# Fitting an antibody to a putative quinol monooxygenase

Picture a proline set in a helix, directly after a glycine. Its ring folds back onto the backbone, while its neighbour has no side chain at all. It is the most distinctive residue at today's site, on a putative quinol monooxygenase from Robiginitalea, of which our sequence may be a single domain.

Here is the target: MKQLDATARFRIKPGQMEPFKKIAAQMIAAVQEKELGAGCLRYDWFYNEELSECLVREIYRDSAAVLQHMENVGPMLGQLLTISELSLQACGTPSEELKKASEGMAITYYHFEAGA

And here is the starting antibody Fv: VH: DVQLQESGPSLVKPSQTLSLTCSVTGDSIIIFFWSWIRKFPGNRLEYMGYVHKDGSTIYNPSLKSRISITRDTSKNQYYLDLNSVTTEDTATYYCANLFAAYWGQGTLVTVSA VL: DIVLTQSPATLSVTPGNSVSLSCRASQSISNYLHWYQQKSHESPRLLIKAASQRLSGIPSRFSGSGSGTDFTLSINSVETEDFGMYFCQQFTILPFTFGGGTKLEIK

Structure prediction before any mutation:
Amino acid sequence: MKQLDATARFRIKPGQMEPFKKIAAQMIAAVQEKELGAGCLRYDWFYNEELSECLVREIYRDSAAVLQHMENVGPMLGQLLTISELSLQACGTPSEELKKASEGMAITYYHFEAGA
Amino acid sequence: DVQLQESGPSLVKPSQTLSLTCSVTGDSIIIFFWSWIRKFPGNRLEYMGYVHKDGSTIYNPSLKSRISITRDTSKNQYYLDLNSVTTEDTATYYCANLFAAYWGQGTLVTVSA
Amino acid sequence: DIVLTQSPATLSVTPGNSVSLSCRASQSISNYLHWYQQKSHESPRLLIKAASQRLSGIPSRFSGSGSGTDFTLSINSVETEDFGMYFCQQFTILPFTFGGGTKLEIK
Repeated sequence: MKQLDATARFRIKPGQMEPFKKIAAQMIAAVQEKELGAGCLRYDWFYNEELSECLVREIYRDSAAVLQHMENVGPMLGQLLTISELSLQACGTPSEELKKASEGMAITYYHFEAGA
Repeated sequence: DVQLQESGPSLVKPSQTLSLTCSVTGDSIIIFFWSWIRKFPGNRLEYMGYVHKDGSTIYNPSLKSRISITRDTSKNQYYLDLNSVTTEDTATYYCANLFAAYWGQGTLVTVSA
Repeated sequence: DIVLTQSPATLSVTPGNSVSLSCRASQSISNYLHWYQQKSHESPRLLIKAASQRLSGIPSRFSGSGSGTDFTLSINSVETEDFGMYFCQQFTILPFTFGGGTKLEIK
């Protein structure tokens, strides 16, 4: 399966919710400009303020689209990593290039078995 | 495979700028972040910071404004400049990717008069 | 910054025996911890990513466990090539930080 469906979870440091949302808005704008409707099929940001958490629901056409996304938003992701913790779960089969690019990240890949 | 190799002077005088180059070969097109990490005598490791392929950087606050990490994507090289060094900057310097899954072989830099 | 405390600082072992190395974080880092081996005159080598995920090519005698603040690297039946330094590293938040290391040496 070439499509990759990912969920990113951010645990935001105390007092950093507003700075986090400002950077998130920049990332959303960058995806809207360069990726949405092409390689990126979904890019939705969900917050739980009581837990100081954010989930990002992402769908990419293929691994090359994920690599383009990493390049496009990488600087802003670096900024988020100074004020939050990140983990990723991805459904689909990454290319060898994507596995290398994500080596060392807290990412778990799940392969497709069955669906409705 | 990705291969990383540090190069530069092995001896630098106090108050000068320490300048190192990391040369990247292999599958470097898929690596978007390149980091510098140093190991002091006594085995303490310090993550110094990174440069992204587009030139943006994040630095360890412990290095304040002394550090500059830059890149030349046409040469697949990235660079460390550490200003105003003291003997306390004596360390083995490594280049690595962001999450440190790939490391160079390291280069020892000694700061002494 | 997140402080990682490794213990013991030095661990003497006879080859064939098993050992456990400890890494404790100053705050929860979930499972976002790497274990590295560094032999004399070599660069660090990533052994275990994300607390428990052994990299391809790493012998099965190495295993990692733990989450939150307490993490363990276990080496079953230590071999002579295993002697050297072991470091843990957190990768939850920048700047990433390393433990002070455990030296594994022959008894």

Every structure and effect on binding is predicted by computation, with no experimental measurement behind it. H: and L: mark the antibody's heavy and light chains, numbered sequentially along each, and unprefixed residues belong to the target. Each design is built on the running best and compared with it. We begin with an antibody that has no reliable placement on the target.

## 1. L:Y32A

We trim a CDR-L1 tyrosine to alanine, and the modelled interface stays about the same. The new methyl group just grazes Ala106, in a target loop. With no dependable starting pose, we cannot say what the ring was doing. We keep the starting sequence.

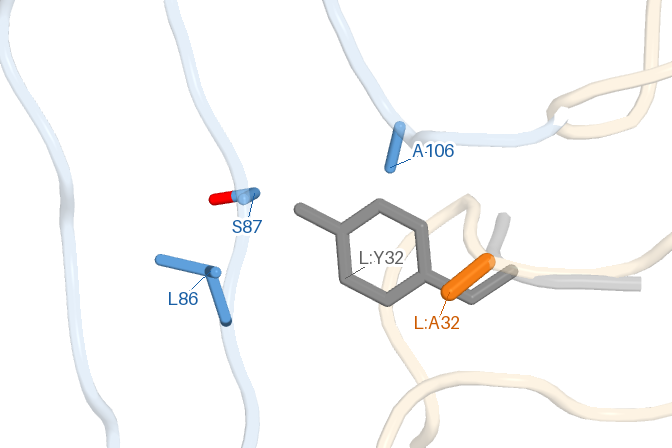
L:Y32A with Leu86, Ser87 and Ala106, showing the old side chain in gray, the new one in orange and target residues in blue. Here and below, any dashes link polar atoms that lie close in one sampled model; some don't hold up in repeat predictions, and the text doesn't count them.

## 2. H:F99Q

With glutamine replacing phenylalanine in CDR-H3, the modelled interface deteriorates. Neither version settles into a trustworthy pose, so contacts offer no explanation. Trading a hydrophobic ring for a flexible amide may remove useful burial, and H:Phe99 stays.

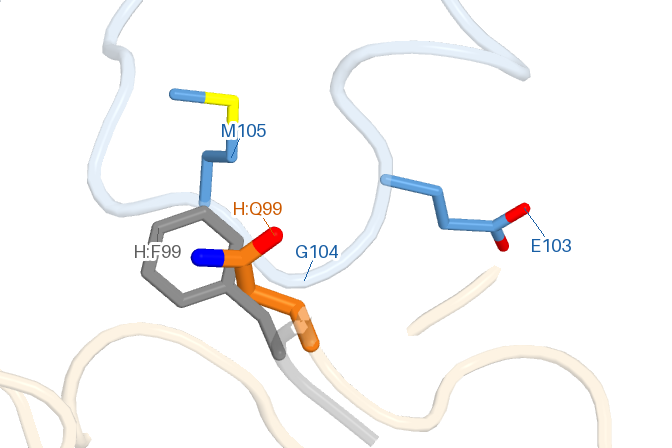
H:F99Q shown with the target's Glu103, Gly104 and Met105.

## 3. L:F91E

The modelled interface deteriorates when this CDR-L3 phenylalanine becomes glutamate. Placement is uncertain before and after. A carboxylate is costly to bury without a partner, which is one possible reason, and we retain the ring.

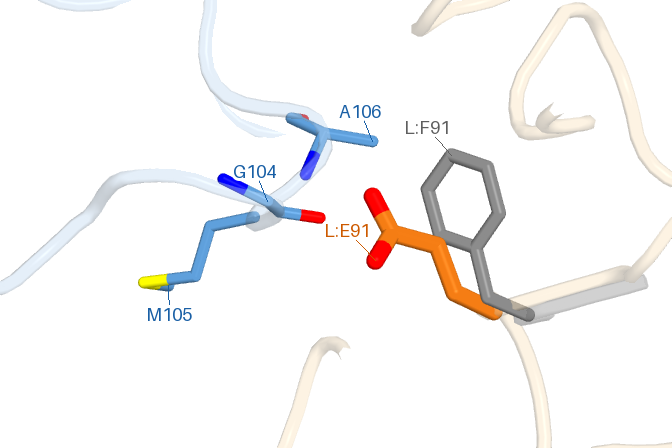
L:F91E alongside Gly104, Met105 and Ala106.

## 4. H:D27E

Lengthening a CDR-H1 aspartate to glutamate leaves the modelled interface essentially unchanged. The swap preserves the charge and adds a methylene, but the antibody still finds no convincing position. The starting sequence remains the running best.

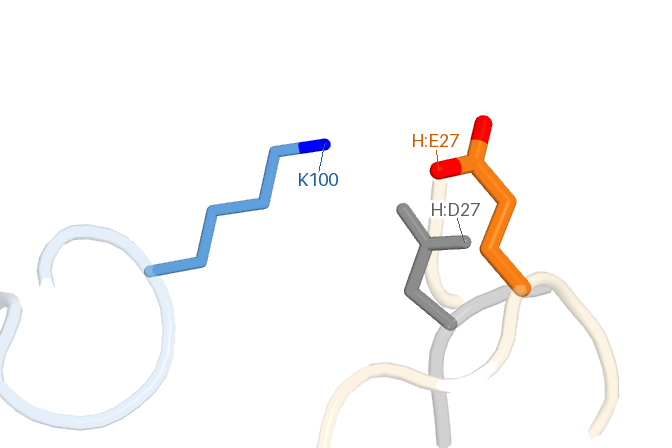
H:D27E with the target's Lys100.

## 5. L:T92S

Threonine gives way to serine in CDR-L3, and the modelled interface improves. Where we had no reliable pose, we now see L:Ser92 resting against Glu85, on a target strand, and hydrogen bonding to it.

Both side chains carry a hydroxyl, so why should they differ? Serine lacks threonine's branching methyl, which plausibly leaves it freer to approach the carboxylate. This becomes the running best.

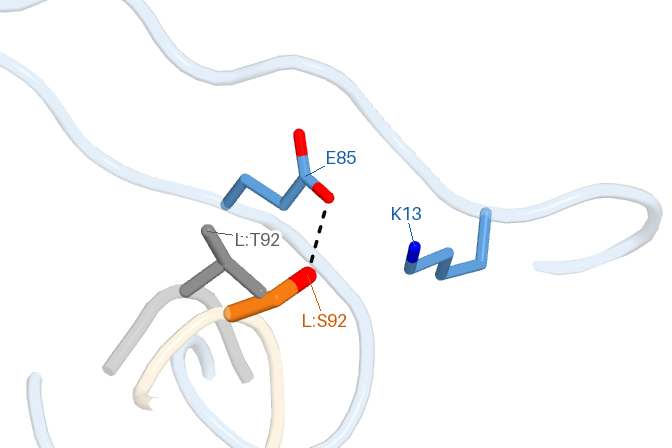
L:T92S with the target's Lys13 and Glu85.

## 6. H:S56T

In CDR-H2 we turn a serine into threonine, and the modelled interface holds steady. The serine only brushes Pro75, our helical proline, whereas threonine sits against it. Meanwhile H:Asp54 loses its own contact with that ring, so gain and loss may cancel. We set the swap aside.

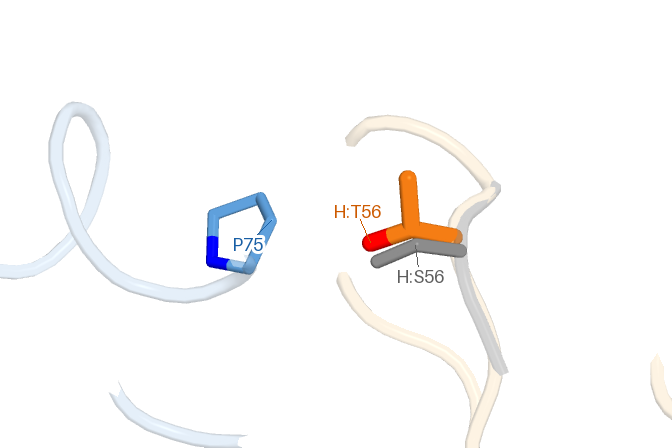
H:S56T shown with Pro75.

## 7. H:H52F

Phenylalanine takes the place of a CDR-H2 histidine, and the modelled interface improves greatly. Histidine lies over Gly74 and Pro75; phenylalanine covers both and reaches Glu71 as well. Elsewhere, L:Tyr32 gains a hydrogen bond to Ser87, while H:Asp54 comes away from Pro75.

Think about that surface. Glycine leaves the helix backbone exposed, and proline provides a nonpolar ring beside it. A broad, hydrophobic face probably fits there better than a smaller, polar imidazole. We carry H:Phe52 forward.

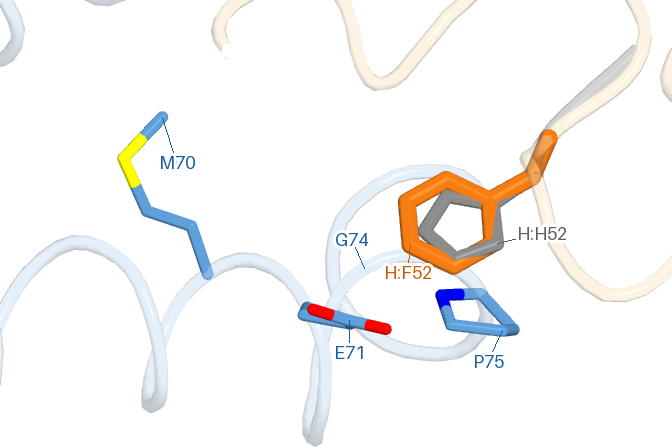
H:H52F with Met70, Glu71, Gly74 and Pro75.

## 8. H:F52Y + H:A101R

We add a hydroxyl to that ring and put arginine into CDR-H3, and the modelled interface deteriorates sharply. Beforehand, H:Phe52 covers Glu71, Gly74 and Pro75, and H:Ala101 nestles against Glu103. Afterwards, there is no dependable pose.

The hydroxyl might crowd the helix, or arginine might be too bulky for alanine's space, despite the acid nearby. Because the swaps arrive together, we cannot blame either individually. Neither is kept.

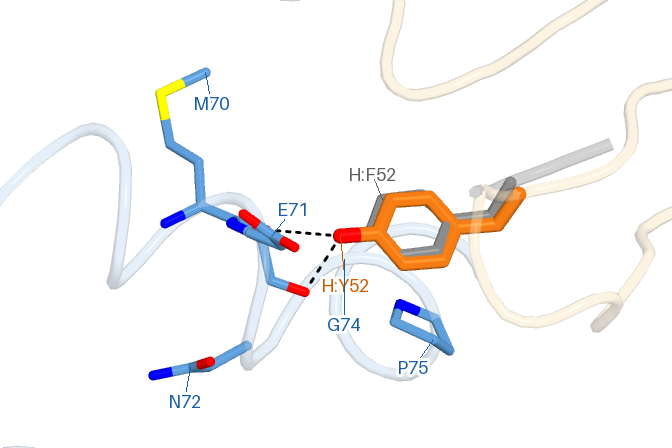
H:F52Y with Met70, Glu71, Asn72, Gly74 and Pro75.

## 9. L:L55M

Methionine for leucine in CDR-L2 makes little difference to the modelled interface. Leucine scarcely reaches Glu103, while the longer methionine leans on it, and H:Tyr102 picks up a hydrogen bond to the same glutamate. Perhaps these contacts are too exposed to water to add much. The running best stands.

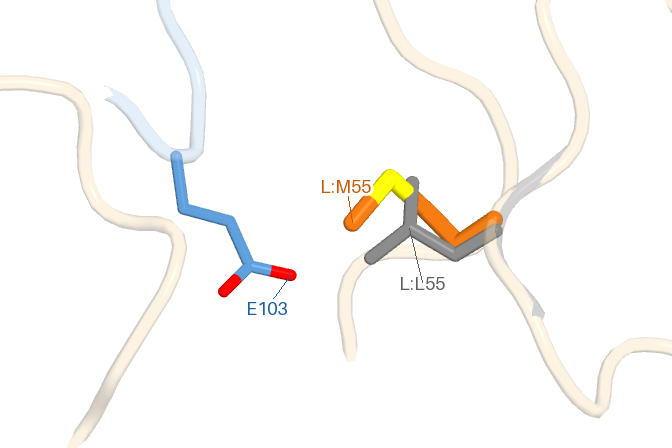
L:L55M shown with Glu103.

## 10. L:S92D

Here the CDR-L3 serine becomes aspartate, and the modelled interface deteriorates severely. Aspartate forms a salt bridge with Lys13, but it still presses against Glu85, now placing like charges together where serine offered a hydrogen bond. L:Tyr32 also loses its bond to the Ser87 backbone.

Repulsion and lost hydrogen bonds apparently outweigh the new salt bridge, a reminder to check all the neighbours of any charge we add. Serine stays.

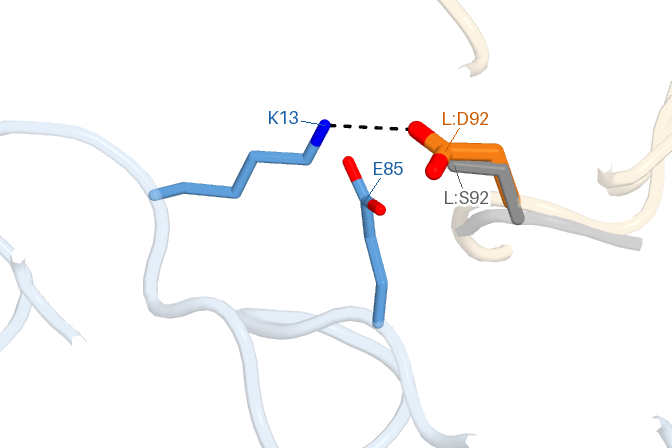
L:S92D together with Lys13 and Glu85.

## 11. L:S28K

The modelled interface is much the same with lysine replacing this CDR-L1 serine. Both residues make only glancing contact with Glu85, and no salt bridge appears. The position seems too peripheral for an opposite charge to help, so we leave it as serine.

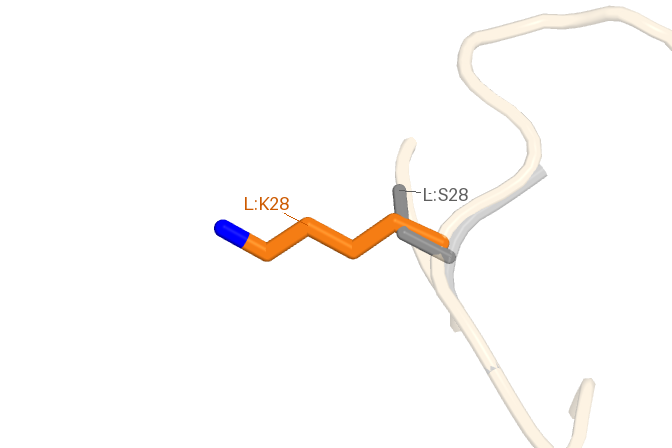
L:S28K, with no target residue close enough to be drawn.

## 12. H:F52L

Exchange the CDR-H2 phenylalanine for leucine, and the modelled interface deteriorates dramatically. Leucine keeps Gly74 and Pro75 but lets go of Glu71, returning to histidine's footprint.

Hydrophobicity alone therefore seems insufficient. Histidine is flat but small and polar, and leucine is nonpolar but branched and shorter. Phenylalanine probably succeeds by combining a flat, nonpolar face with reach, and we keep it.

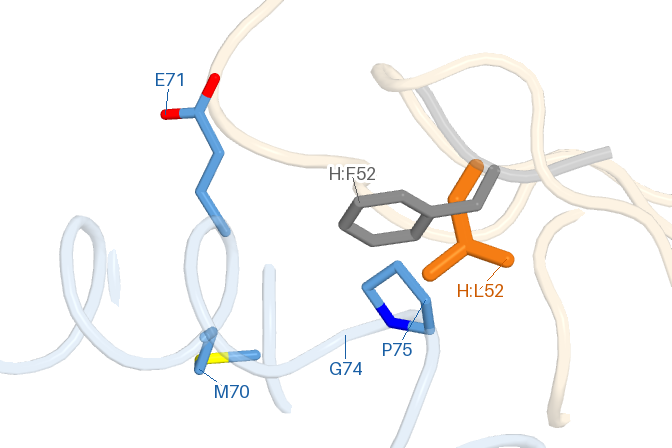
H:F52L with Met70, Glu71, Gly74 and Pro75.

## 13. H:S56T + L:Y32H

We pair threonine in CDR-H2 with histidine in CDR-L1, and the modelled interface improves by a wide margin. H:Thr56 only skims Pro75, as serine does. L:His32 preserves tyrosine's contacts with Glu85, Leu86 and Ala106, including the hydrogen bond to the Leu86 backbone, but gives up the bonds to Ser87. Elsewhere, the framework residue L:Lys49 gains a salt bridge with Glu103.

A smaller ring might let the light chain settle more comfortably. Still, although H:S56T is neutral on an earlier background, histidine is never tested alone, so the credit belongs to the pair. Both enter the running best.

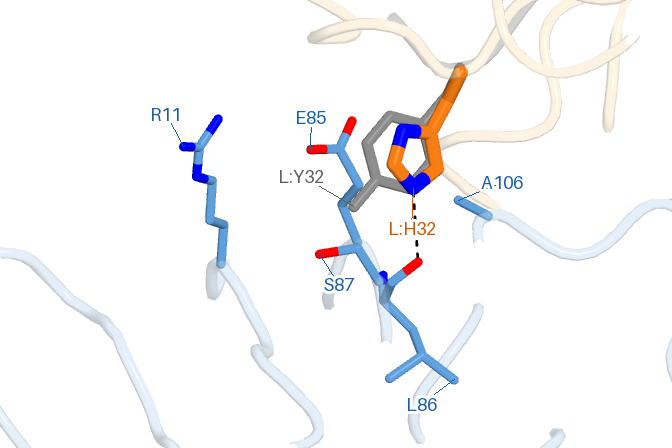
L:Y32H with Arg11, Glu85, Leu86, Ser87 and Ala106.

## 14. H:I30F

Enlarging a CDR-H1 isoleucine to phenylalanine leaves the modelled interface about level. Isoleucine touches the helical residues Glu97, Lys100 and Ala101. The ring retains Glu97 and trades the others for Leu67, while H:Tyr102 loses its hydrogen bond to the Lys100 backbone. The extra bulk seems merely to redistribute contact, and isoleucine remains.

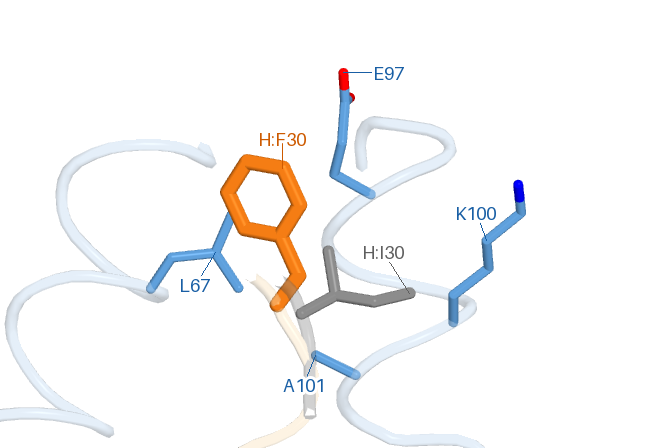
H:I30F with Leu67, Glu97, Lys100 and Ala101.

## 15. H:I58N

Asparagine replaces isoleucine in CDR-H2, with no appreciable change in the modelled interface. Isoleucine lies against Gly78 and Thr82, whereas asparagine hardly reaches Thr82 and leaves Gly78. That lost packing appears to contribute little. The swap is not carried forward.

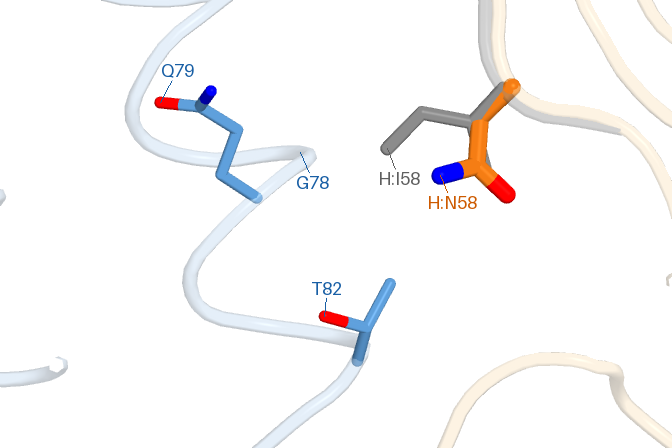
H:I58N with Gly78, Gln79 and Thr82.

## What this target wants

Our best design overall is design 13, carrying H:H52F + H:S56T + L:Y32H + L:T92S. Its modelled interface is far better than the start's, and its pose is predicted with confidence.

Here is its sequence: VH: DVQLQESGPSLVKPSQTLSLTCSVTGDSIIIFFWSWIRKFPGNRLEYMGYVFKDGTTIYNPSLKSRISITRDTSKNQYYLDLNSVTTEDTATYYCANLFAAYWGQGTLVTVSA VL: DIVLTQSPATLSVTPGNSVSLSCRASQSISNHLHWYQQKSHESPRLLIKAASQRLSGIPSRFSGSGSGTDFTLSINSVETEDFGMYFCQQFSILPFTFGGGTKLEIK

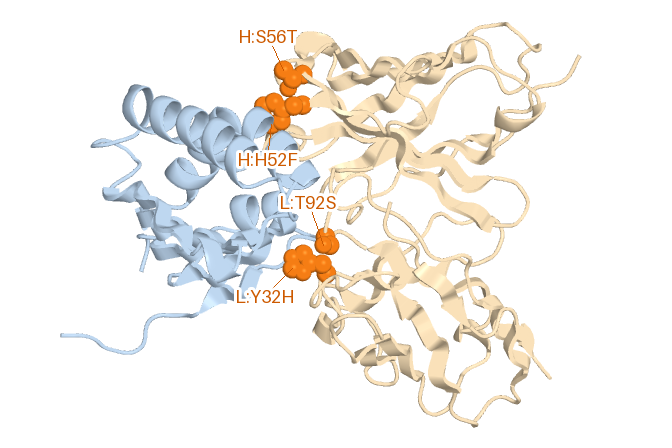
The whole final complex, with the target in pale blue, the binder in pale orange and side chains that differ from the start as orange spheres.

On the helix carrying Glu71, Gly74 and Pro75, the predictions favor a broad, nonpolar aromatic face, supplied by H:Phe52. H:Phe32 and H:Phe33 extend that cover, and H:Lys53 pairs with Glu71.

Along the strand, they favor a small, neutral hydrogen-bond donor facing Glu85, namely L:Ser92. They also favor L:His32, which bonds to the Leu86 backbone, in combination with H:Thr56.

Over the loop from Glu103 to Ala106, the model places H:Phe99 and L:Phe91, and an early polar replacement of either fares worse. Salt bridges from L:Lys49 to Glu103 and from H:Asp27 to Lys100 accompany them, though their individual worth is untested.

The predictions argue against an acid beside Glu85, against leucine or histidine at H:52, and against combining tyrosine there with arginine at H:101. The swaps tried at L:28, L:55, H:30 and H:58 change little. What they favor most clearly is a flat ring on the helix and a small hydroxyl at the strand.